# Antibody Fv designs against acylphosphatase from *Brockia lithotrophica*

Target, acylphosphatase: MKRLFLRIVGRVQGVGYRAFVLREATRRGITGWVRNEPDGSVTAEVQGDDRSLSDLLLALKEGPPAARVDDLVIEERPVIPEEKSFRIAYR

Starting antibody Fv, heavy chain then light chain, each numbered sequentially from its first residue: VH: EVQLVESGGGLVQPGGSLRLSCAASGFTDTDYYMHWVRQAPGQGLEWVAYIRTDDGSTSYADSVKGRFTISADTSKNTAYLQMNSLRAEDTAVYYCARSDTILRYNSGGYALAYWGQGTLVTVSS VL: DIQMTQSPSSLSASVGDRVTITCRASQSIGIFLAWYQQKPGKAPKLLIYSFDRLQSGVPSRFSGSRSGTDFTLTISSLQPEDFATYYCQQYDLFTPIYTFGQGTKVEIK

Predicted structure:
């Protein structure tokens, strides 16, 4: 069980990226959130087992057809106990 | 110019000990992984150990666990591999290699971008 | 532990040939795979990181790809300086153990 903070850079807003992340995370049993940032990036926190997280990172690098992922920056975060779902977050 | 230089290789008897050094120069970052990777004559690459300098965490291959100890002295920009209870199968060229501590798609991240020239360790009676 | 199995262990090819080398991971490693080139008597040289990104200074005839847990290094038109041994390596974000494939030697035909 690990938790990661992700920053996804590129043409990633207005292209269905957050809905894509929600779908891919949910089908893998990954909990956390995804959010658009004012600078045009997408950020997320994702929590799950190592194998599921590795598969998710691969999917997020590919993105939905309209997206262009230029970079993916990954930082470790403390696990949040008893987190049950994945959601799209708003600031 | 960045450089890694290994030293301390040589001939040693089975059961003996040897300490390898990897001196780094020209690097500006203070947080990095230092690795040891070995290659037996005519064989492939085998990862041996790493140390992460920002938190001191280490990892070892099963083949050396309990016999080898990796350490670093960041004030000297040098990593060490203390090798104890040496066996014939430890005979190899030992490379040090360095990676970044930041993981991202568009940079080498944990991949081994920098390598030394290697130092030969021969374990023979 | 993750095992990396390369195929073939060796191949013979001519200058100008398209060469492919496959590395299979025993479980998912996501995007964390590198390819190295090693010439006799020299240290390995990083070619590709993040399975498909070229390291600076590496010629564009080298490319990397993935299908499932199978990763492929392709040399689109083999050059004289490309006769070497090639290694894949996983660098797992979550498991701190790094593993190399056993190597693929590319020899002149």
């Amino acid at each position: 069980m690990k938790r990661l903070f992700l920053r996804i850079v590129g043409r990633v807003q207005g292209v269905g990226y957050r809905a894509f992340v929600l779908r891919e995370a949910t089908r893998r049993g990954i909990t956390g959130w995804v959010r658009n940032e004012p600078d045009g990036s997408v950020t997320a926190e994702v929590q799950g087992d190592d194998r599921s997280l590795s598969d998710l990172l691969l999917a997020l690098k590919e993105g939905p057809p309209a997206a262009r992922v230029d970079d993916l920056v990954i930082e470790e975060r403390p696990v949040i106990p008893e987190e049950k779902s994945f959601r799209i977050a708003y600031r | 110019e960045v450089q890694l230089v290994e030293s301390g290789g040589g001939l040693v008897q089975p059961g003996g000990s040897l300490r390898l050094s990897c001196a780094a120069s020209g690097f500006t970052d203070t947080d990095y992984y230092m690795h040891w990777v070995r290659q037996a004559p005519g064989q492939g690459l085998e990862w041996v150990a790493y140390i992460r300098t920002d938190d001191g965490s280490t990892s070892y291959a099963d083949s050396v666990k309990g016999r080898f100890t990796i350490s670093a002295d960041t004030s000297k920009n040098t990593a060490y591999l203390q090798m104890n209870s040496l066996r014939a199968e430890d005979t190899a060229v030992y490379y040090c290699a360095r990676s970044d501590t930041i993981l991202r798609y568009n940079s080498g991240g944990y991949a081994l971008a920098y390598w030394g020239q290697g130092t030969l360790v021969t374990v023979s009676s | 532990d993750i095992q990396m199995t390369q195929s073939p262990s060796s191949l013979s090819a001519s200058v100008g040939d398209r060469v492919t080398i496959t590395c299979r991971a025993s479980q998912s490693i996501g995007i964390f795979l590198a390819w190295y080139q090693q010439k006799p008597g020299k240290a390995p040289k990083l070619l590709i990181y993040s399975f498909d990104r070229l390291q600076s200074g590496v010629p564009s005839r080298f490319s990397g790809s993935r299908s499932g847990t199978d990763f492929t290094l392709t040399i689109s038109s083999l050059q004289p300086e490309d006769f070497a041994t090639y290694y894949c390596q996983q660098y797992d974000l979550f498991t701190p153990i790094y593993t190399f494939g056993q190597g693929t030697k590319v020899e002149i035909k």

Structures and binding changes alike were computed, the latter from how a structure prediction model rated each variant's interface; nothing here was measured.

## Heavy-chain CDR-H1 and light-chain CDR-L3

The first design made one change, heavy-chain Y33N in CDR-H1. It was favored by the calculation and became the parent sequence. Neither Y33 nor N33 had a steady contact with the target, so any benefit was indirect. Elsewhere, light-chain D92 gained a salt bridge with target R51, while light-chain Q27 lost its hydrogen bond to that same residue. The contacts do not settle why the change helped.

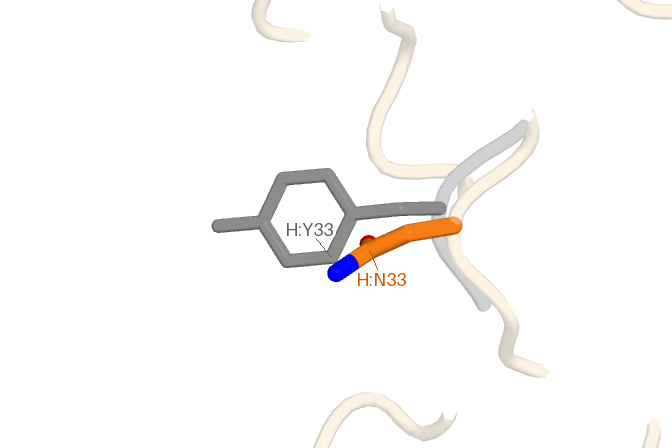
Close-up of heavy-chain Y33N, with the old side chain gray, the new one orange and no target residue close enough to be drawn in blue. Only one of the repeated predictions is pictured each time, with dashes for its possible hydrogen bonds; the text follows the consensus of the predictions, so the two can differ.

The next design changed light-chain F94G in CDR-L3. This was predicted to impair binding, and the parent sequence stayed. F94 had lain against target K2, L4, D50 and L53; G94 kept only slight contact with K2 and E76. Glycine has no side chain, so the likely reason is the lost aromatic surface. New contacts nearby, including light-chain L93's backbone hydrogen bond to K2, did not make up for it.

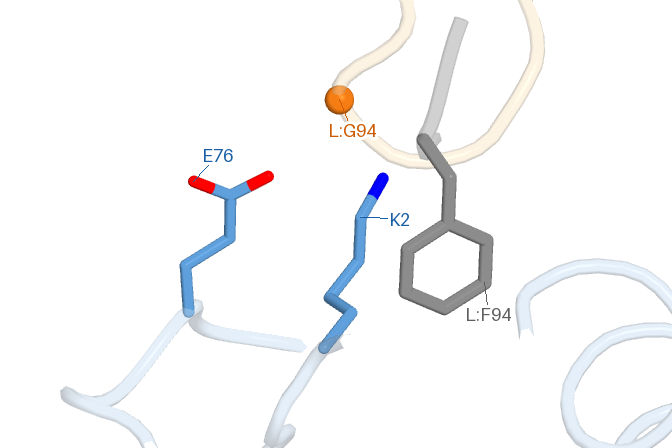
Close-up of light-chain F94G, the old binder laid onto the new pose, with target K2 and E76.

Three changes then came together: heavy-chain A113S in CDR-H3, light-chain F51I in CDR-L2 and light-chain L93I in CDR-L3. The calculation favored the combination, which became the parent sequence. Residue 113 had no steady contact before or after. I51 lightly met target L58 and K61, where F51 had met nothing steadily. I93 exchanged L93's packing against L4 for lighter contact with L4, I74 and E76. Compact aliphatic side chains plausibly suit this partly greasy surface, but the three effects cannot be separated.

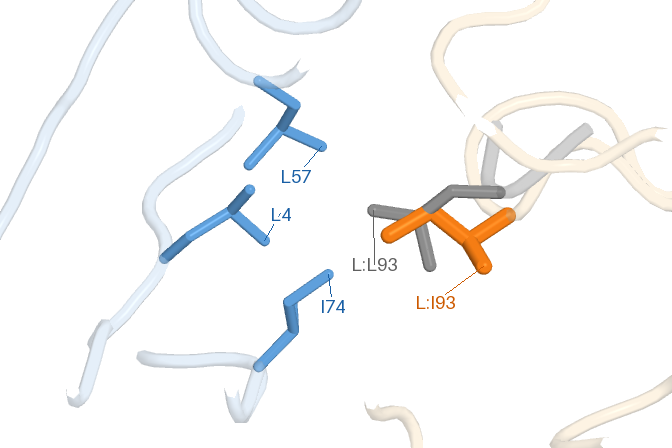
Close-up of light-chain L93I with target L4, L57 and I74.

## The heavy-chain CDR-H3 tip and its light-chain neighbors

Heavy-chain L103F + Y105F changed two residues of CDR-H3. Binding was predicted to be worse, so the parent sequence was kept. F103 still paired backbone to backbone with target I74 and rested against it. F105 kept Y105's backbone hydrogen bonds to D71 and L72 and even touched more of the strand. What went missing was the side-chain hydrogen bond from heavy-chain N106 to the backbone of D70. Phenylalanine lacks tyrosine's polar hydroxyl, which may matter here, but the contacts give no clear explanation.

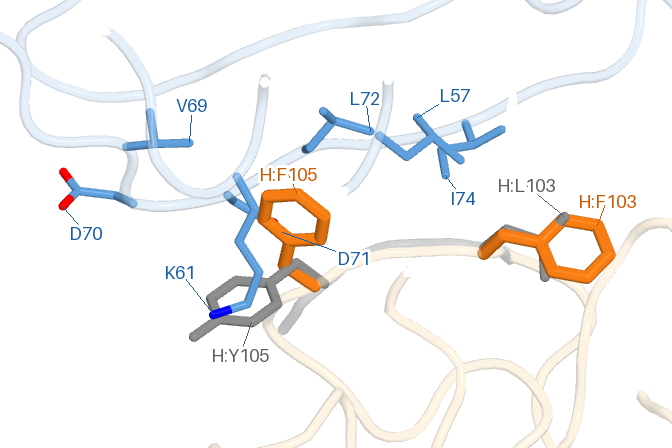
Close-up of heavy-chain L103F and Y105F with target L57, K61, V69, D70, D71, L72 and I74.

Heavy-chain Y105G was next combined with light-chain I93W + F94I. The calculation disfavored this design strongly, and the parent sequence stood. G105 lost the packing against K61 and L72 and both backbone hydrogen bonds, leaving a slight touch on V73. W93 packed against L4, while I94 kept only D50 of F94's four partners. The salt bridge between heavy-chain R104 and D71 also vanished. Removing the large side chain at 105 probably left the loop poorly anchored, although the other two changes may have contributed.

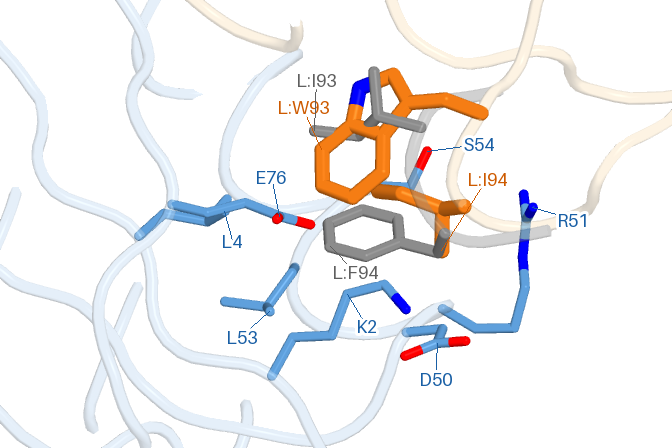
Close-up of light-chain I93W and F94I with target K2, L4, D50, R51, L53, S54 and E76.

## Heavy-chain CDR-H2

Heavy-chain R52E, made alone, reversed a charge in CDR-H2. It was predicted to impair binding severely and was not carried forward. R52 had only a light contact with target E76, and E52 had no steady contact at all. The likely reason is charge: a glutamate facing a glutamate should repel, where arginine could attract.

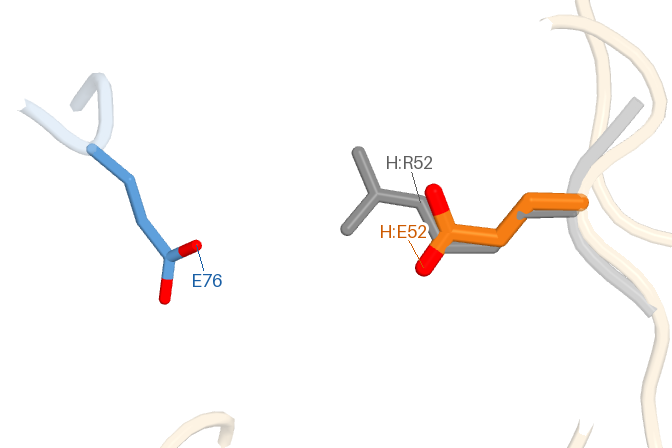
Close-up of heavy-chain R52E with target E76.

At the same position, heavy-chain R52K kept the positive charge. The calculation saw essentially no difference, and the parent sequence was retained. K52 lost the light touch on E76, yet predicted binding held. This suggests that the sign of the charge counts for more here than close contact.

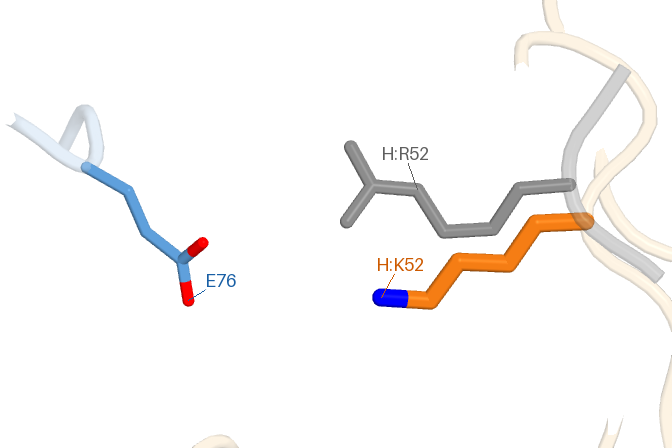
Close-up of heavy-chain R52K with target E76.

## CDR-H3 with light-chain CDR-L2

Heavy-chain Y105R was paired with light-chain D52F. Together they were heavily disfavored by the calculation, leaving the parent sequence unchanged. In the parent, Y105 packed against target K61 and L72, and D52 formed a salt bridge with K61. The model found no reliable placement for the variant, so its new contacts cannot be read. One plausible cost is electrostatic, since the pair removed a negative charge near K61 and added a positive one.

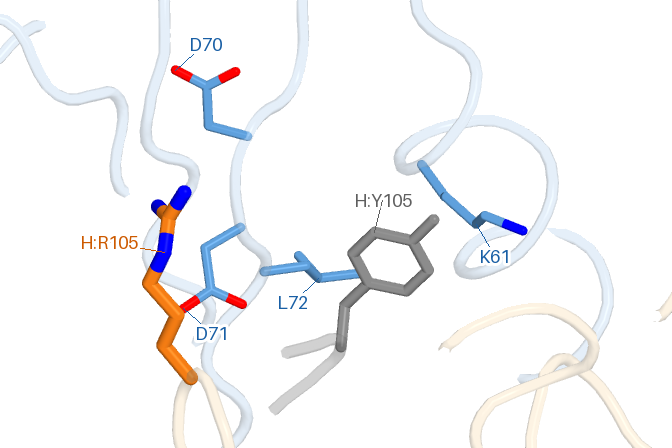
Close-up of heavy-chain Y105R, the variant laid onto the earlier design's pose, with target K61, D70, D71 and L72.

## Light-chain CDR-L1

Light-chain S28A + I29Y altered neighboring residues in CDR-L1. The design was predicted to bind less well, and the parent sequence remained. S28 had made a side-chain hydrogen bond to target D55 and a backbone one to R51; A28 made neither. Y29 kept a light contact with S54 but lost the one with R51. Alanine's nonpolar side chain cannot replace serine's hydrogen bond, a likely part of the loss, though Y29 may share the blame.

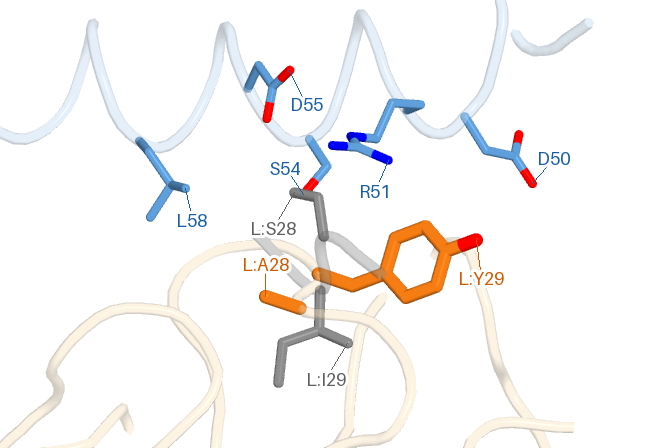
Close-up of light-chain S28A and I29Y with target D50, R51, S54, D55 and L58.

Light-chain I29M + I31W + F94Y enlarged or reshaped three side chains. Despite added contact, the calculation disfavored the design, and it was set aside. W31 spread over target L57, L58, K61, L72 and I74, where I31 had met only L58. M29 made light contacts, and Y94 exchanged L4 for S54 while keeping K2, D50 and L53. Meanwhile, the light-chain D92 salt bridge and the S28 backbone hydrogen bond, both to R51, were lost. The bulk of tryptophan may have displaced these polar contacts, but no single change can be blamed.

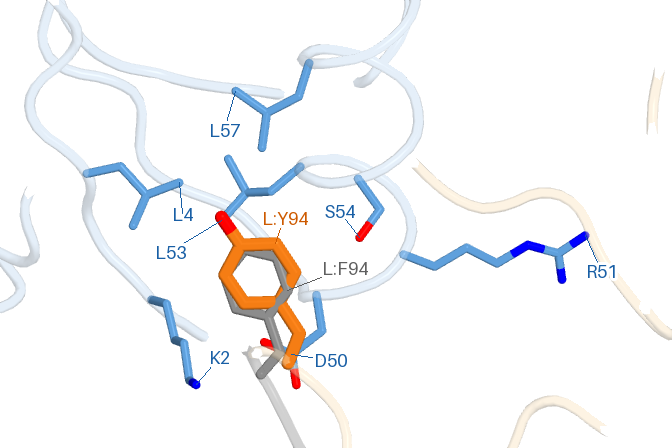
Close-up of light-chain F94Y with target K2, L4, D50, R51, L53, S54 and L57.

## CDR-H3 position 105 in combination

Heavy-chain Y105N joined light-chain I29W + I93N. A large loss of binding was predicted, and the parent sequence was kept. Again the model gave no dependable arrangement, so only the old contacts can be discussed: Y105 against K61 and L72, and light touches from I29 and I93. Asparagine is smaller than tyrosine and has no aromatic ring, which probably weakened the hold at 105, with the light-chain changes as possible accomplices.

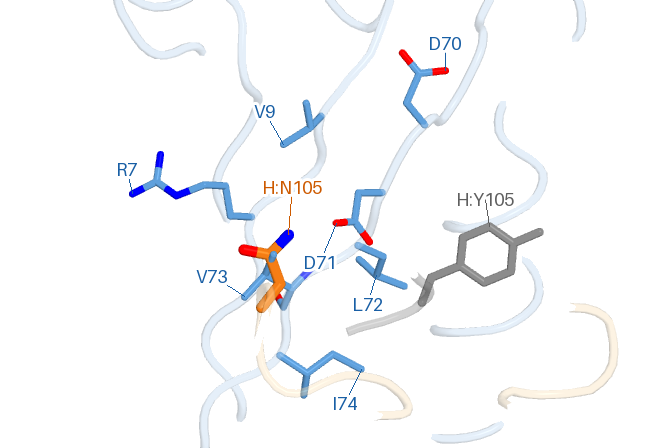
Close-up of heavy-chain Y105N, the variant laid onto the earlier design's pose, with target R7, V9, D70, D71, L72, V73 and I74.

Heavy-chain R104G + Y105P, together with light-chain S28I, was tried next. It fared far worse in the calculation and was dropped. G104 and P105 each made only slight contact with target D71 and V73, and I28 kept a faint touch on D55. The R104 salt bridge with D71 disappeared, as did Y105's packing and backbone hydrogen bonds. Glycine carries no charge to pair with D71, a probable contributor among three. A new salt bridge between heavy-chain R52 and E76 did not compensate.

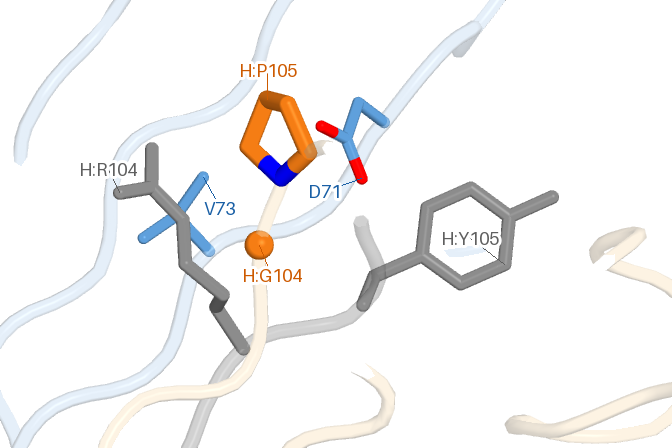
Close-up of heavy-chain R104G and Y105P, the old binder laid onto the new pose, with target D71 and V73.

Heavy-chain Y105W + Y110R came with light-chain D52I. The design was predicted to impair binding, so the parent sequence held its place. W105 packed against target K61, D70 and L72 and kept its backbone pairing with L72, but lost the backbone hydrogen bond to D71. Residue 110 had no steady contact either way. I52 could not form D52's salt bridge with K61, and that missing charge is a likely cost, although W105 may also have hurt.

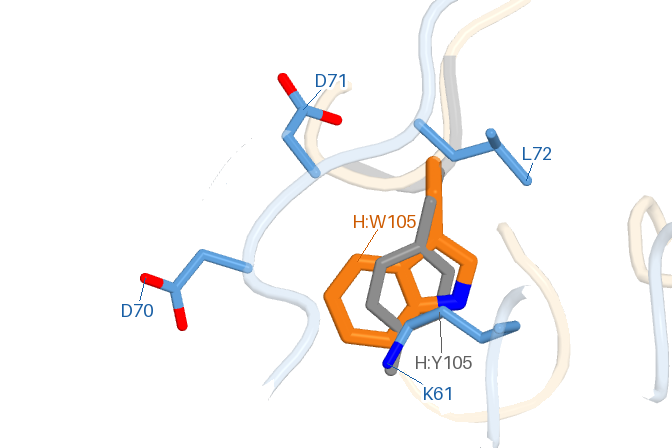
Close-up of heavy-chain Y105W with target K61, D70, D71 and L72.

## Light-chain CDR-L1 and CDR-L3 together

Light-chain I29Q + P96Q placed glutamine in both loops. The pair was favored by the calculation and became the parent sequence. Q29 touched target R51 and S54 as lightly as I29 had, and residue 96 had no steady contact before or after. Nearby, S28 gained a side-chain hydrogen bond to the backbone of D55, and heavy-chain Y105 added packing against D70. These shifts are small, and the direct contacts do not explain the gain or divide it between the two changes.

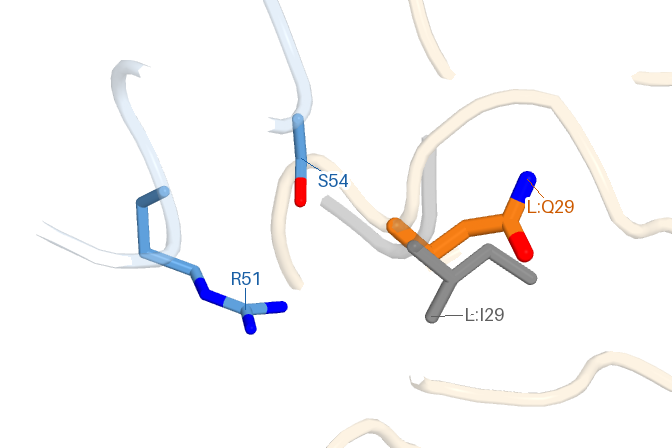
Close-up of light-chain I29Q with target R51 and S54.

## CDR-H3 positions 103 to 105

Heavy-chain R104L was joined by light-chain S28I. The calculation disfavored the design by a wide margin, and it went no further. L104 only grazed target V73, without R104's salt bridge to D71, while I28 lost S28's hydrogen bonds to R51 and D55. Leucine's lack of charge opposite an aspartate is the likeliest cost, but S28I was present too.

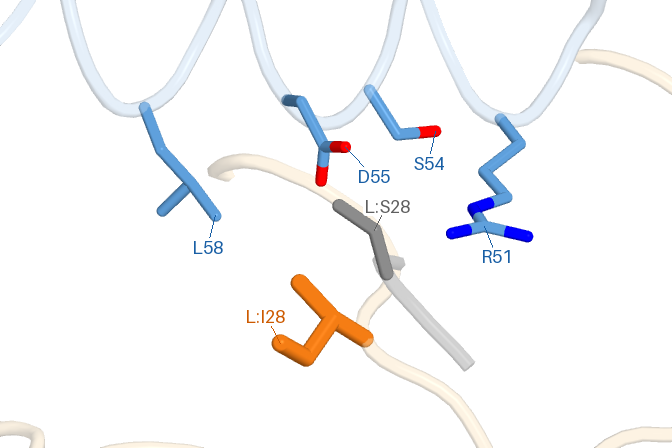
Close-up of light-chain S28I with target R51, S54, D55 and L58.

Heavy-chain L103V + R104M changed adjacent residues. Predicted binding fell sharply, and the parent sequence stayed. V103 lost the backbone pairing with I74, and M104 had slight contacts with V73 and E75 but no salt bridge with D71. Heavy-chain S107 gained hydrogen bonds to D71, which were not enough. Methionine is uncharged, so the missing attraction to D71 is again a reasonable inference.

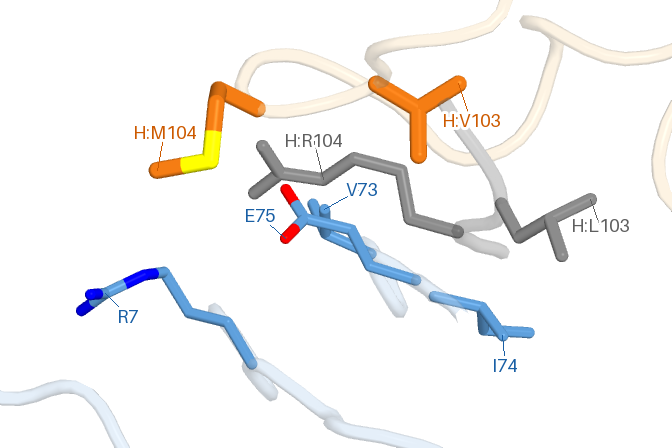
Close-up of heavy-chain L103V and R104M, the old binder laid onto the new pose, with target R7, V73, I74 and E75.

Heavy-chain N33Y + Y105F restored the starting tyrosine in CDR-H1 and removed a hydroxyl in CDR-H3. The design was disfavored, and the parent sequence was not replaced. Y33 again had no steady contact. F105 merely brushed D71, losing Y105's packing against K61, D70 and L72 and its backbone hydrogen bonds. The absent hydroxyl may have mattered, but N33Y prevents a firm assignment.

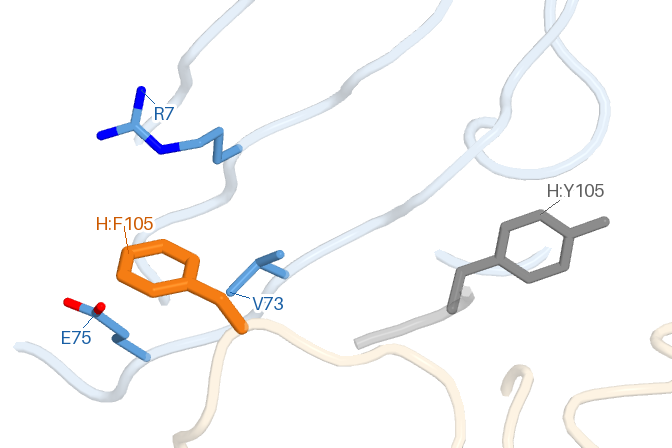
Close-up of heavy-chain Y105F, the old binder laid onto the new pose, with target R7, V73 and E75.

## The best design

The overall best was the parent sequence carrying heavy-chain Y33N + A113S and light-chain I29Q + F51I + L93I + P96Q. The calculation favored it by a large margin over the start.

Best design, heavy chain then light chain: VH: EVQLVESGGGLVQPGGSLRLSCAASGFTDTDYNMHWVRQAPGQGLEWVAYIRTDDGSTSYADSVKGRFTISADTSKNTAYLQMNSLRAEDTAVYYCARSDTILRYNSGGYALSYWGQGTLVTVSS VL: DIQMTQSPSSLSASVGDRVTITCRASQSQGIFLAWYQQKPGKAPKLLIYSIDRLQSGVPSRFSGSRSGTDFTLTISSLQPEDFATYYCQQYDIFTQIYTFGQGTKVEIK

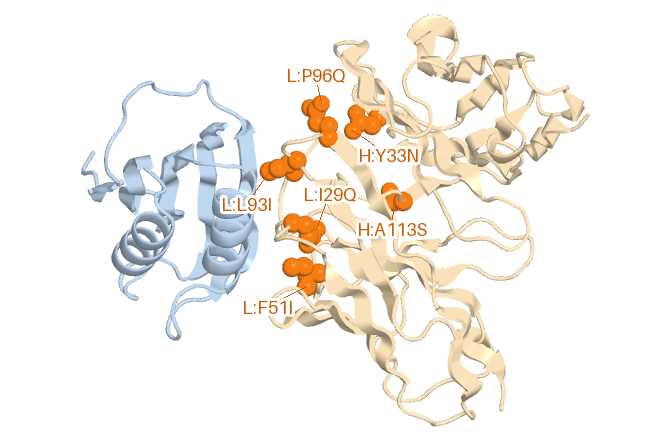
The whole final complex, with the target pale blue, the binder pale orange and the side chains that differ from the start shown as orange spheres.

## What this target wants from a binder

The predictions favored a CDR-H3 that lies along target residues D70 to I74. Heavy-chain position 104 wants a positive charge for D71: glycine, leucine and methionine all fared far worse, though always with partners. Position 105 wants tyrosine. Phenylalanine, tryptophan, glycine, arginine, asparagine and proline all lost, again never alone. Leucine at 103 is the safe choice, with less certainty. At position 52, a positive charge suits nearby E76, and the single changes showed that lysine serves as well as arginine while glutamate should be avoided.

On the light chain, position 94 wants phenylalanine against K2, L4, D50 and L53; glycine alone was worse, and isoleucine and tyrosine appeared only in losing combinations. Aspartate at 52 suits K61, and serine at 28 suits R51 and D55, but their replacements were never tested alone. Glutamine at 29 and isoleucine at 51 and 93 belonged to favored combinations, so their separate value is unknown. Added bulk is no safe route, since larger contacts at light-chain 31 came with worse predicted binding. Finally, heavy-chain N33 helped on its own without touching the target, a reminder that visible contacts do not explain everything.